# Nanobody variants against a Clostridium perfringens transcriptional regulator

Target, a transcriptional regulator from Clostridium perfringens: EMLEKDGLIILGKSEQRGRKRSIHIIDLNKKIKKNVSEETIKNLIKFSKKQVNTNNDVFPKKVTNDYIVAVDNIFPDDIIIVEKVNSLEKDSIGLLLFENRTFIKKIFSDYEKVYDTDPIVLGKIIGVYRDFF

Starting nanobody, numbered sequentially along the chain: EVQLVESGGGLVQPGGSLTLSCAASGFLVSEWYSAWYRQAPGKKRELVAGINALGALHYMDSVKGRFTISRDNAKNSVYLQMNSLRAEDTAVYYCATLLLLVLGDIWVWGQGTLVTVSS

This is the structural model for those sequences.
């Protein structure tokens, strides 16, 4: 399903109704000089919480240049929508802390198993907003 | 203003116990990741134990089973119970909280409290 109102296009993997999905959100409103709106972020948070069916706290975070980003589709200055969680499932994207460095990394099954060190889970990334203007 | 204040350090014999306390002001420890770090003279600061916003715990290998991190949300405080202390645990211990604000990450550090384990 594609949301076209206010120039927003949600790019994500589509699943059957009532199922969880990950959504990448791109703002294509090219005429507006506003890069990030509080109302847009609030709406994205509400939408993201509903899509993943969570009662956990969700917060927005701008990706800074000092983050180590180990995924292909998240970049500096993106706004990630982060769900507070205690653990991460296979194939989710985590916001992690290791040796005082912040990582964005996709989780494989091995992540729940402690080998030598446990990266600290700061949250689960459930959405991305990016302004191309 | 945001602040962390540690207390509870001191001199203790090997095998003894200490409880470190960390009182926070200007933010709620229940919302963020908090941790204890330590630094011995001439060595790198190292993570000892951490607790995330929902209560998940992490410990360095050498302290597992001996140290316990905990949080009291009503007192806005973080604790480190240290049992079975060894000479190698001698260090300045720091409390730290990571604030993940929308536009920037802020590490709040305490001033540190010295723990000396000696006969």
């Amino acid at each position: 399903e594609m949301l076209e109102k206010d120039g927003l296009i949600i790019l994500g993997k589509s699943e059957q109704r009532g199922r969880k999905r990950s959504i990448h959100i791109i703002d294509l409103n090219k005429k507006i000089k506003k890069n990030v709106s509080e109302e847009t972020i609030k709406n994205l948070i509400k939408f993201s919480k509903k899509q993943v069916n969570t009662n956990n706290d969700v917060f927005p975070k701008k990706v800074t240049n000092d983050y180590i980003v180990a995924v292909d589709n998240i970049f500096p200055d993106d706004i990630i929508i982060v769900e507070k969680v205690n653990s991460l499932e296979k194939d989710s994207i985590g916001l992690l802390l290791f040796e005082n460095r912040t990582f964005i990394k996709k989780i494989f099954s091995d992540y729940e198993k402690v080998y030598d060190t446990d990266p600290i889970v700061l949250g689960k990334i459930i959405g991305v907003y990016r302004d191309f203007f | 203003e945001v602040q962390l204040v540690e207390s509870g350090g001191g001199l203790v014999q090997p095998g003894g116990s200490l409880t470190l306390s960390c009182a926070a002001s200007g933010f709620l420890v229940s919302e963020w990741y908090s941790a204890w770090y330590r630094q011995a003279p001439g060595k790198k600061r190292e993570l000892v134990a951490g607790i995330n916003a929902l209560g998940a715990l992490h410990y360095m290998d050498s302290v597992k089973g001996r140290f316990t991190i905990s949080r009291d949300n009503a007192k806005n405080s973080v604790y480190l119970q240290m049992n079975s202390l060894r000479a190698e645990d001698t260090a300045v211990y720091y409390c730290a909280t990571l604030l993940l604000l929308v536009l920037g990450d802020i590490w709040v550090w305490g001033q540190g409290t010295l723990v000396t384990v000696s006969s």

All structures and binding outcomes here were predicted by computation, and none was measured.

1. The first design combined N52D and H58N in CDR2 with V102I in CDR3. In the starting baseline, Asn52 hydrogen-bonded to the backbone of target Val85 and Val121, His58 lay against target Asp118 and Ile120, and Val102 touched target Pro60 and paired backbones with target Lys62. What these replacements did, basically, was sharply reduce predicted binding. No reliable pose emerged. Aspartate cannot donate hydrogen bonds as asparagine does, which may have contributed, but no replacement was tested alone.

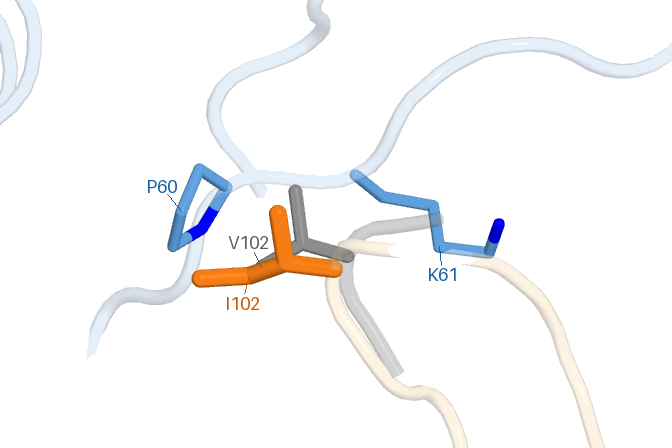
V102I laid onto the baseline pose, with the old side chain in gray, the new one in orange, and target Pro60 and Lys61 in blue. Throughout, dashed lines are the polar contacts of just the one model drawn; the discussion ignores those that don't recur across predictions.

2. G104E replaced a CDR3 glycine that only grazed target Lys61. Binding was computed for this replacement, which helped greatly, and the design became the baseline. Glu104 also made little contact with that lysine, but binder Val102 gained a backbone hydrogen bond to it, and binder Leu103 settled against target Lys62. Losing a flexible glycine may have steadied the loop, and a negative charge may have suited the nearby lysines even without a salt bridge.

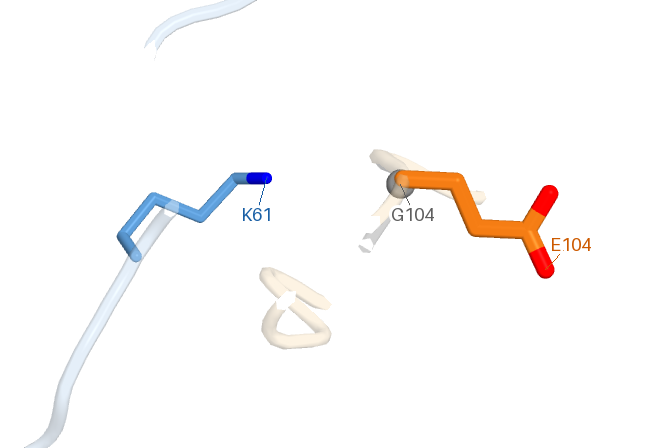
G104E beside target Lys61.

3. Y33V in CDR1 was paired with D105Y in CDR3. Tyr33 had rested on target Leu97, Ile120 and Leu122, while Asp105 had formed a salt bridge with target Lys61 and both hydrogen-bonded to and leaned on target Tyr67. Introducing the pair greatly decreased predicted affinity. The binder could not be placed with confidence. Valine probably covered less of the hydrophobic patch, and tyrosine could not keep the salt bridge, so either loss may have mattered.

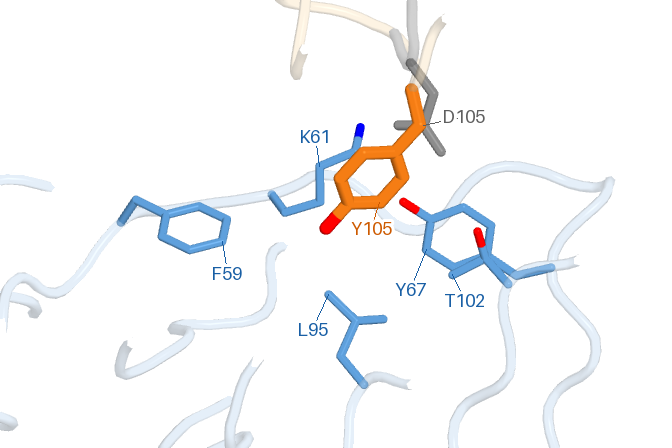
D105Y laid onto the baseline pose, near target Phe59, Lys61 and Tyr67.

4. A53T, A56S and H58P all fell in CDR2. Ala53 had touched target Lys84, Ala56 had met target Asn86 through packing and a backbone hydrogen bond, and His58 had touched target Ile120. With these applied, modelled binding was much reduced. The new side chains kept the same partners, but the pose shifted, binder positions 52 and 56 lost their hydrogen bonds, and binder Leu54 left target Lys84. Proline's constrained backbone was one plausible cause.

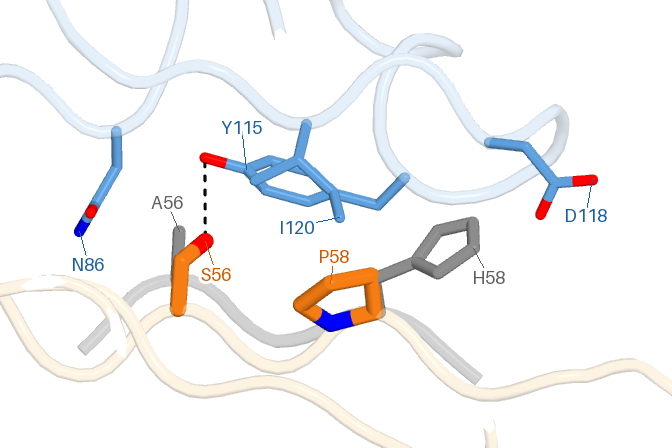
H58P and A56S with target Asn86, Tyr115, Asp118 and Ile120.

5. V102D, L103Q and D105M changed CDR3. The Val102 backbone had hydrogen-bonded to target Lys61 and Lys62, Leu103 had lain against target Lys62, and Asp105 had held target Lys61 and Tyr67. The combination appeared to impair predicted binding severely, and it gave no dependable pose. Removing the salt bridge at 105 and putting a charge at the hydrophobic position 102 were both possible reasons.

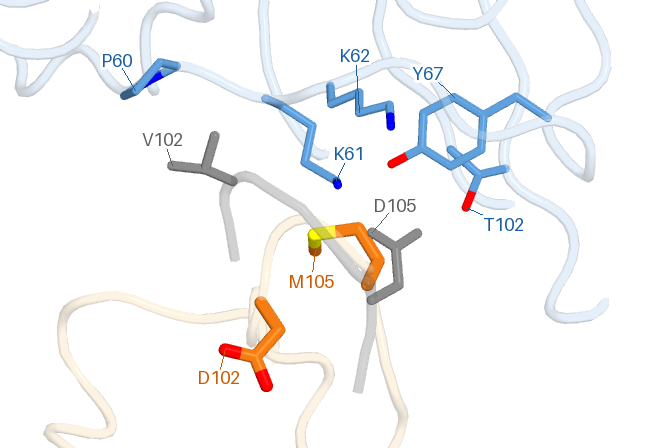
D105M and V102D laid onto the baseline pose, with target Pro60, Lys61, Lys62 and Tyr67.

6. A56T came with L100T. Ala56 had contacted target Asn86, and Leu100 in CDR3 had sat among target Phe59, Lys61 and Leu122. Swapped into the baseline, the replacements strongly impaired computed binding. The binder's placement was uncertain. Threonine, shorter and more polar than leucine, probably suited that largely hydrophobic site poorly, although this design could not separate the two changes.

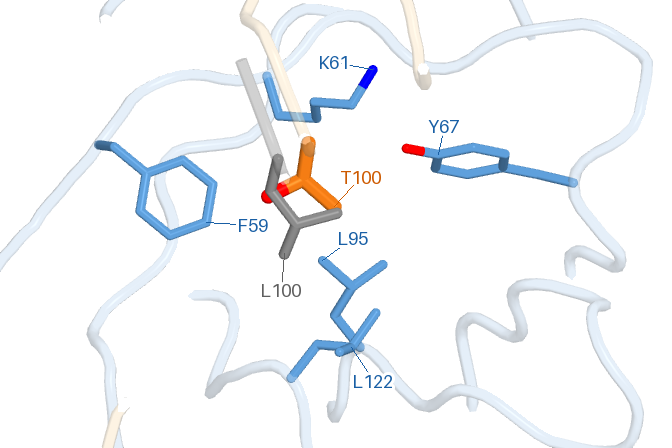
L100T among target Phe59, Lys61, Tyr67, Leu95 and Leu122.

7. L100E and E104Q replaced the leucine lying against target Phe59, Lys61 and Leu122 and the glutamate skimming target Lys61. Their net effect was a steep drop in predicted binding, with no trustworthy pose. Burying a carboxylate among hydrophobic side chains is usually costly, and neutralizing position 104 may also have weakened attraction to the target's lysines.

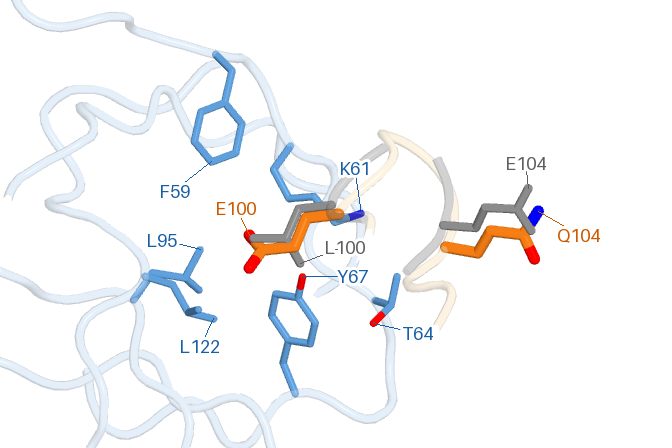
L100E and E104Q laid onto the baseline pose, near target Phe59, Lys61, Thr64 and Leu122.

8. L54R replaced a CDR2 leucine that rested on target Lys84 and Val85. Binding was modelled for this single replacement, which hurt it badly. No convincing complex formed in the prediction. The likely reason was that arginine brought a positive charge next to the target lysine while giving up a compact hydrophobic contact.

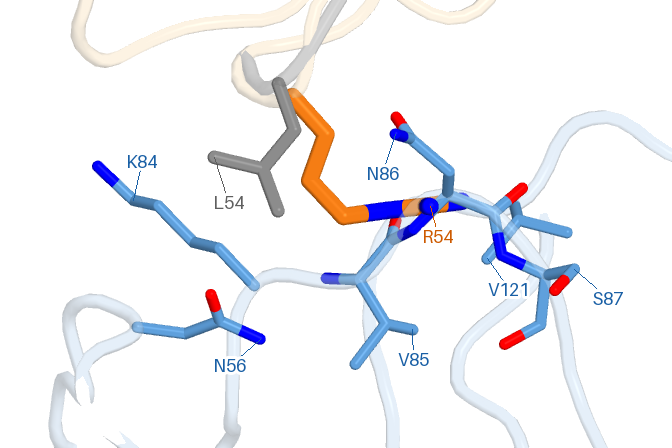
L54R laid onto the baseline pose, near target Lys84, Val85 and Asn86.

9. A56S and D105N altered the alanine beside target Asn86 and the aspartate that engaged target Lys61 and Tyr67. Introducing them into the binder lowered its expected affinity by a wide margin, and the pose was left unresolved. Asparagine has nearly the shape of aspartate but no charge, which suggested that the salt bridge mattered, though the serine could have contributed.

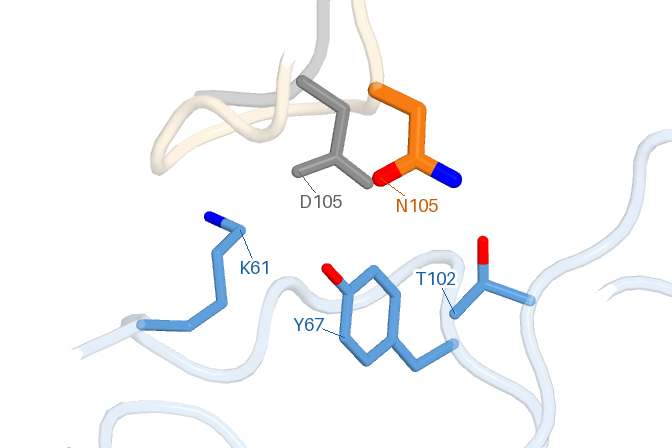
D105N laid onto the baseline pose, with target Lys61, Tyr67 and Thr102.

10. L100I exchanged the leucine contacting target Phe59, Lys61 and Leu122 for its isomer. With it applied, binding was predicted to be greatly reduced. Ile100 touched the same residues, but the pose moved, and a backbone hydrogen bond to target Lys61 passed from binder Val102 to Glu104. These contacts did not explain so large a loss. Branching closer to the backbone may have fitted the site less well.

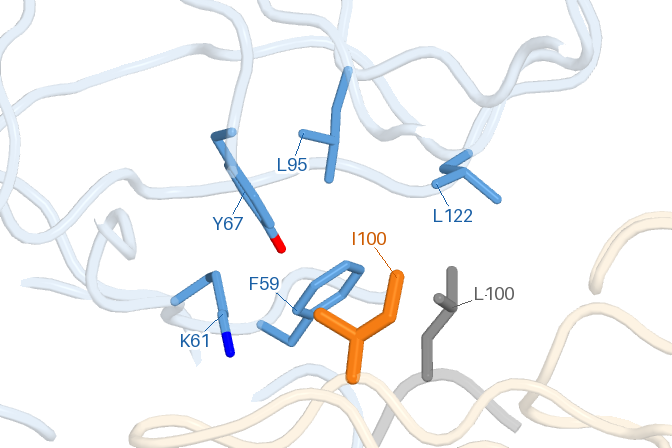
L100I among target Phe59, Lys61, Tyr67, Leu95 and Leu122.

11. L100T was made alone, again replacing the leucine set against target Phe59, Lys61 and Leu122. It appeared to impair modelled binding heavily. In a shifted pose, Thr100 scarcely reached target Phe59 and Lys61 and no longer met target Leu122. This replacement was therefore enough for a large loss without the A56T of design 6. Taken with the glutamate and isoleucine variants, it suggested that the site needed leucine's shape as well as its hydrophobicity.

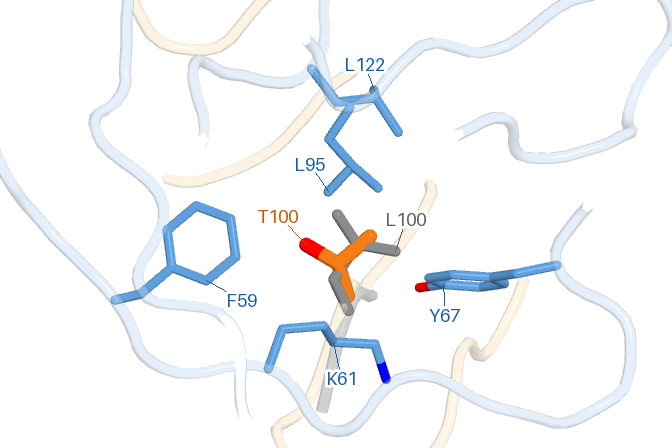
L100T with target Phe59, Lys61, Tyr67, Leu95 and Leu122.

12. G55N, L100I and D105T were combined. Gly55 in CDR2 had brushed target Asn86, Leu100 had nestled by target Phe59, Lys61 and Leu122, and Asp105 had bonded to target Lys61 and Tyr67. Placed in the baseline, the set greatly weakened predicted binding and yielded no reliable pose. L100I had already been damaging alone, and threonine at 105 could not form the salt bridge. The effect of G55N remained unknown.

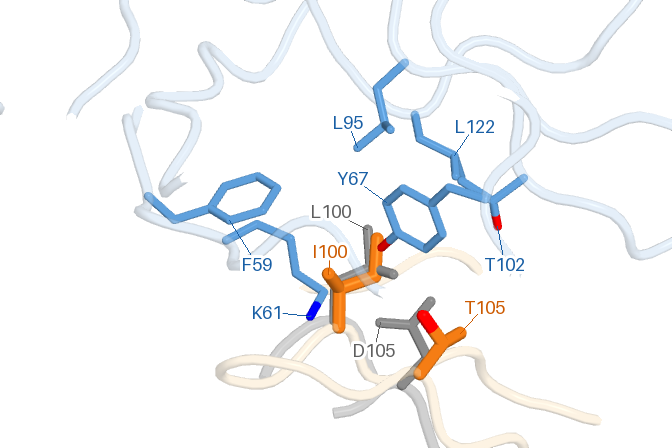
L100I and D105T laid onto the baseline pose, near target Phe59, Lys61, Tyr67 and Leu122.

13. N52T and A56S were made in CDR2. Asn52 had hydrogen-bonded to the backbone of target Val85 and Val121, and Ala56 had touched target Asn86 and made a backbone hydrogen bond to it. What the pair did was boost predicted binding, and this design became the baseline. The pose shifted, Thr52 hydrogen-bonded to target Asn86 instead, and Ser56 kept only its packing there. Binder His58 reached target Lys113 and binder Trp107 reached target Asn100, while binder Tyr33 left target Leu122 and framework Asp61 approached the like-charged target Asp116. The new contacts presumably outweighed those costs, but neither replacement could be credited alone.

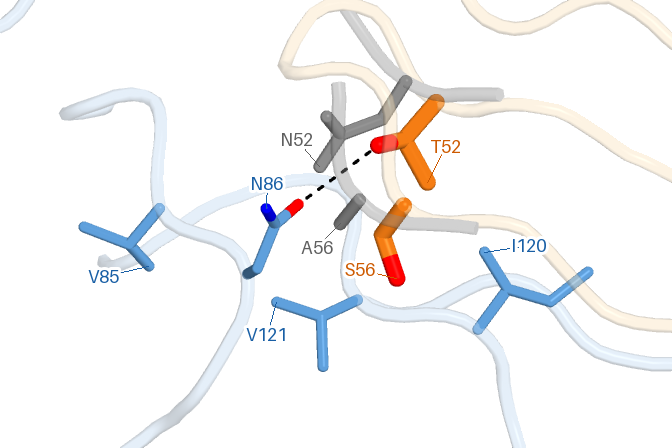
N52T and A56S with target Val85, Asn86, Ile120 and Val121.

14. L54Y was paired with E104Q. Leu54 had lain across target Lys84, Val85 and Asn86, and Glu104 had lightly touched target Lys61. Binding was computed for the pair, which hurt it severely. Both new residues kept those contacts, but the binder moved, its Thr52 and Ser56 lost target Asn86, and its His58 lost target Lys113. The bulkier ring may have displaced CDR2, and the missing charge at 104 may have added to the loss.

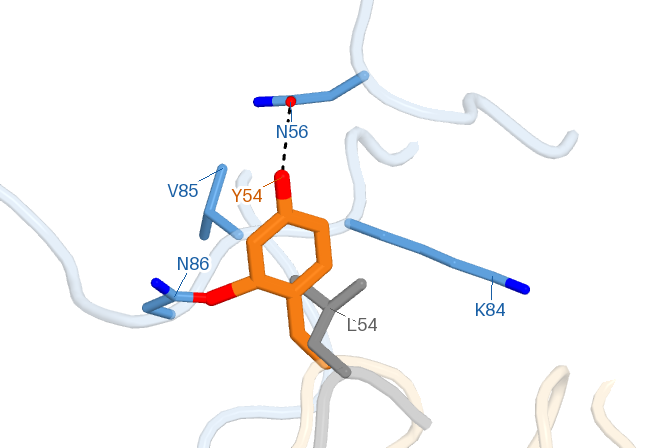
L54Y with target Asn56, Lys84, Val85 and Asn86.

15. D105W alone replaced the aspartate that formed a salt bridge with target Lys61 and a hydrogen bond with target Tyr67. Introducing it sharply decreased predicted affinity, and no pose could be assigned with confidence. Tryptophan removed the charge and added considerable bulk. Since the designs carrying tyrosine, methionine, asparagine or threonine here had also fared poorly, loss of the carboxylate was the simplest shared explanation.

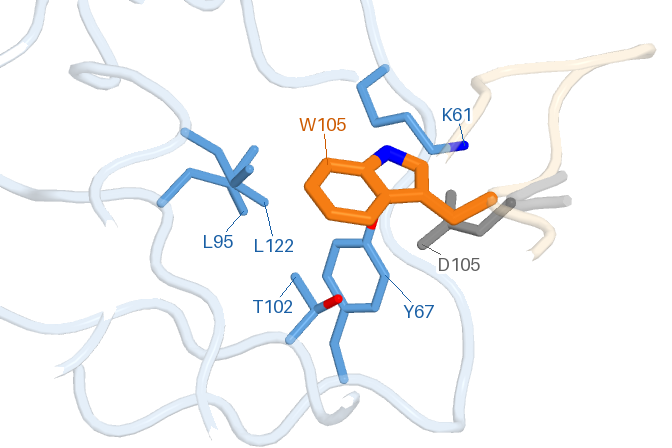
D105W laid onto the baseline pose, near target Lys61, Tyr67, Leu95 and Thr102.

16. S56A, V102L and L103D were made together. Ser56 had touched target Asn86, Val102 had hydrogen-bonded through its backbone to target Lys61 and Lys62, and Leu103 had leaned on target Lys62. With these applied, predicted binding was enhanced, and the design became the baseline. The pose shifted, with Ala56 still against target Asn86. Leu102 kept the backbone bonds and added packing against target Ile41, Pro60, Lys61 and Ile79, while Asp103 formed a salt bridge with target Lys62. Longer hydrophobic reach and a matched charge probably both helped, though their shares were not separated.

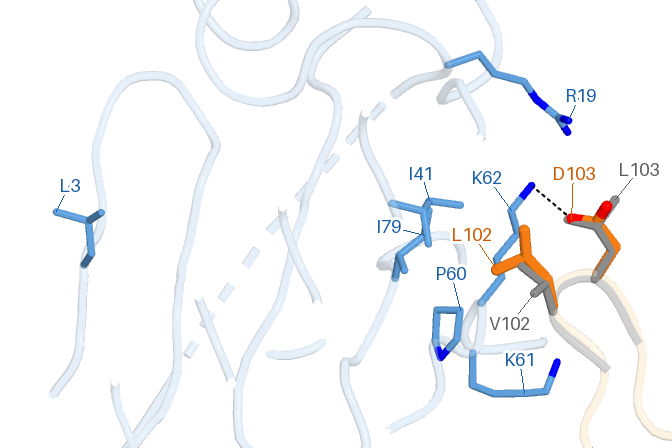
V102L and L103D with target Ile41, Pro60, Lys61, Lys62 and Ile79.

Design 16 was the best overall, with a confidently modelled interface and far better predicted binding than the start. It carried N52T, V102L, L103D and G104E, with position 56 back at alanine.

Final sequence: EVQLVESGGGLVQPGGSLTLSCAASGFLVSEWYSAWYRQAPGKKRELVAGITALGALHYMDSVKGRFTISRDNAKNSVYLQMNSLRAEDTAVYYCATLLLLLDEDIWVWGQGTLVTVSS

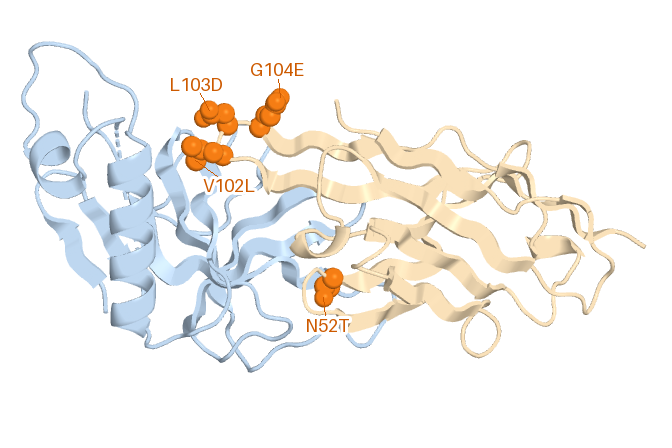
The whole final complex, with the target in pale blue, the binder in pale orange, and side chains that differ from the start as orange spheres.

The predictions favored a CDR3 that combined well-fitted leucines with acidic side chains around the target strand from Phe59 to Lys62. Binder Leu100 sat against target Phe59, Lys61 and Leu122, and binder Asp105 held target Lys61 and Tyr67. Single replacements showed both positions to be sensitive. The backbone of binder Leu101 and Leu102 hydrogen-bonded to the strand, and the Leu102 side chain extended to target Ile41 and Ile79. Glutamate was strongly preferred to glycine at 104, while binder Leu102 and Asp103 were supported only as part of a group.

In CDR2, the predictions favored leucine at 54 against target Lys84 to Asn86, along with a threonine at 52 that hydrogen-bonded to target Asn86, a small alanine or serine at 56, and histidine at 58 against target Lys113 and Ile120. Binder Tyr33, Leu98 and Trp107 covered the hydrophobic surface around target Leu97, although none was varied alone.

The changes to avoid, on these predictions, were polar, charged or beta-branched residues at binder position 100, loss of the carboxylate at 105, and arginine at 54. Valine at 33, aspartate at 52 or 102, tyrosine at 54, proline at 58 and glutamine at 104 were also suspect, but appeared only alongside other replacements.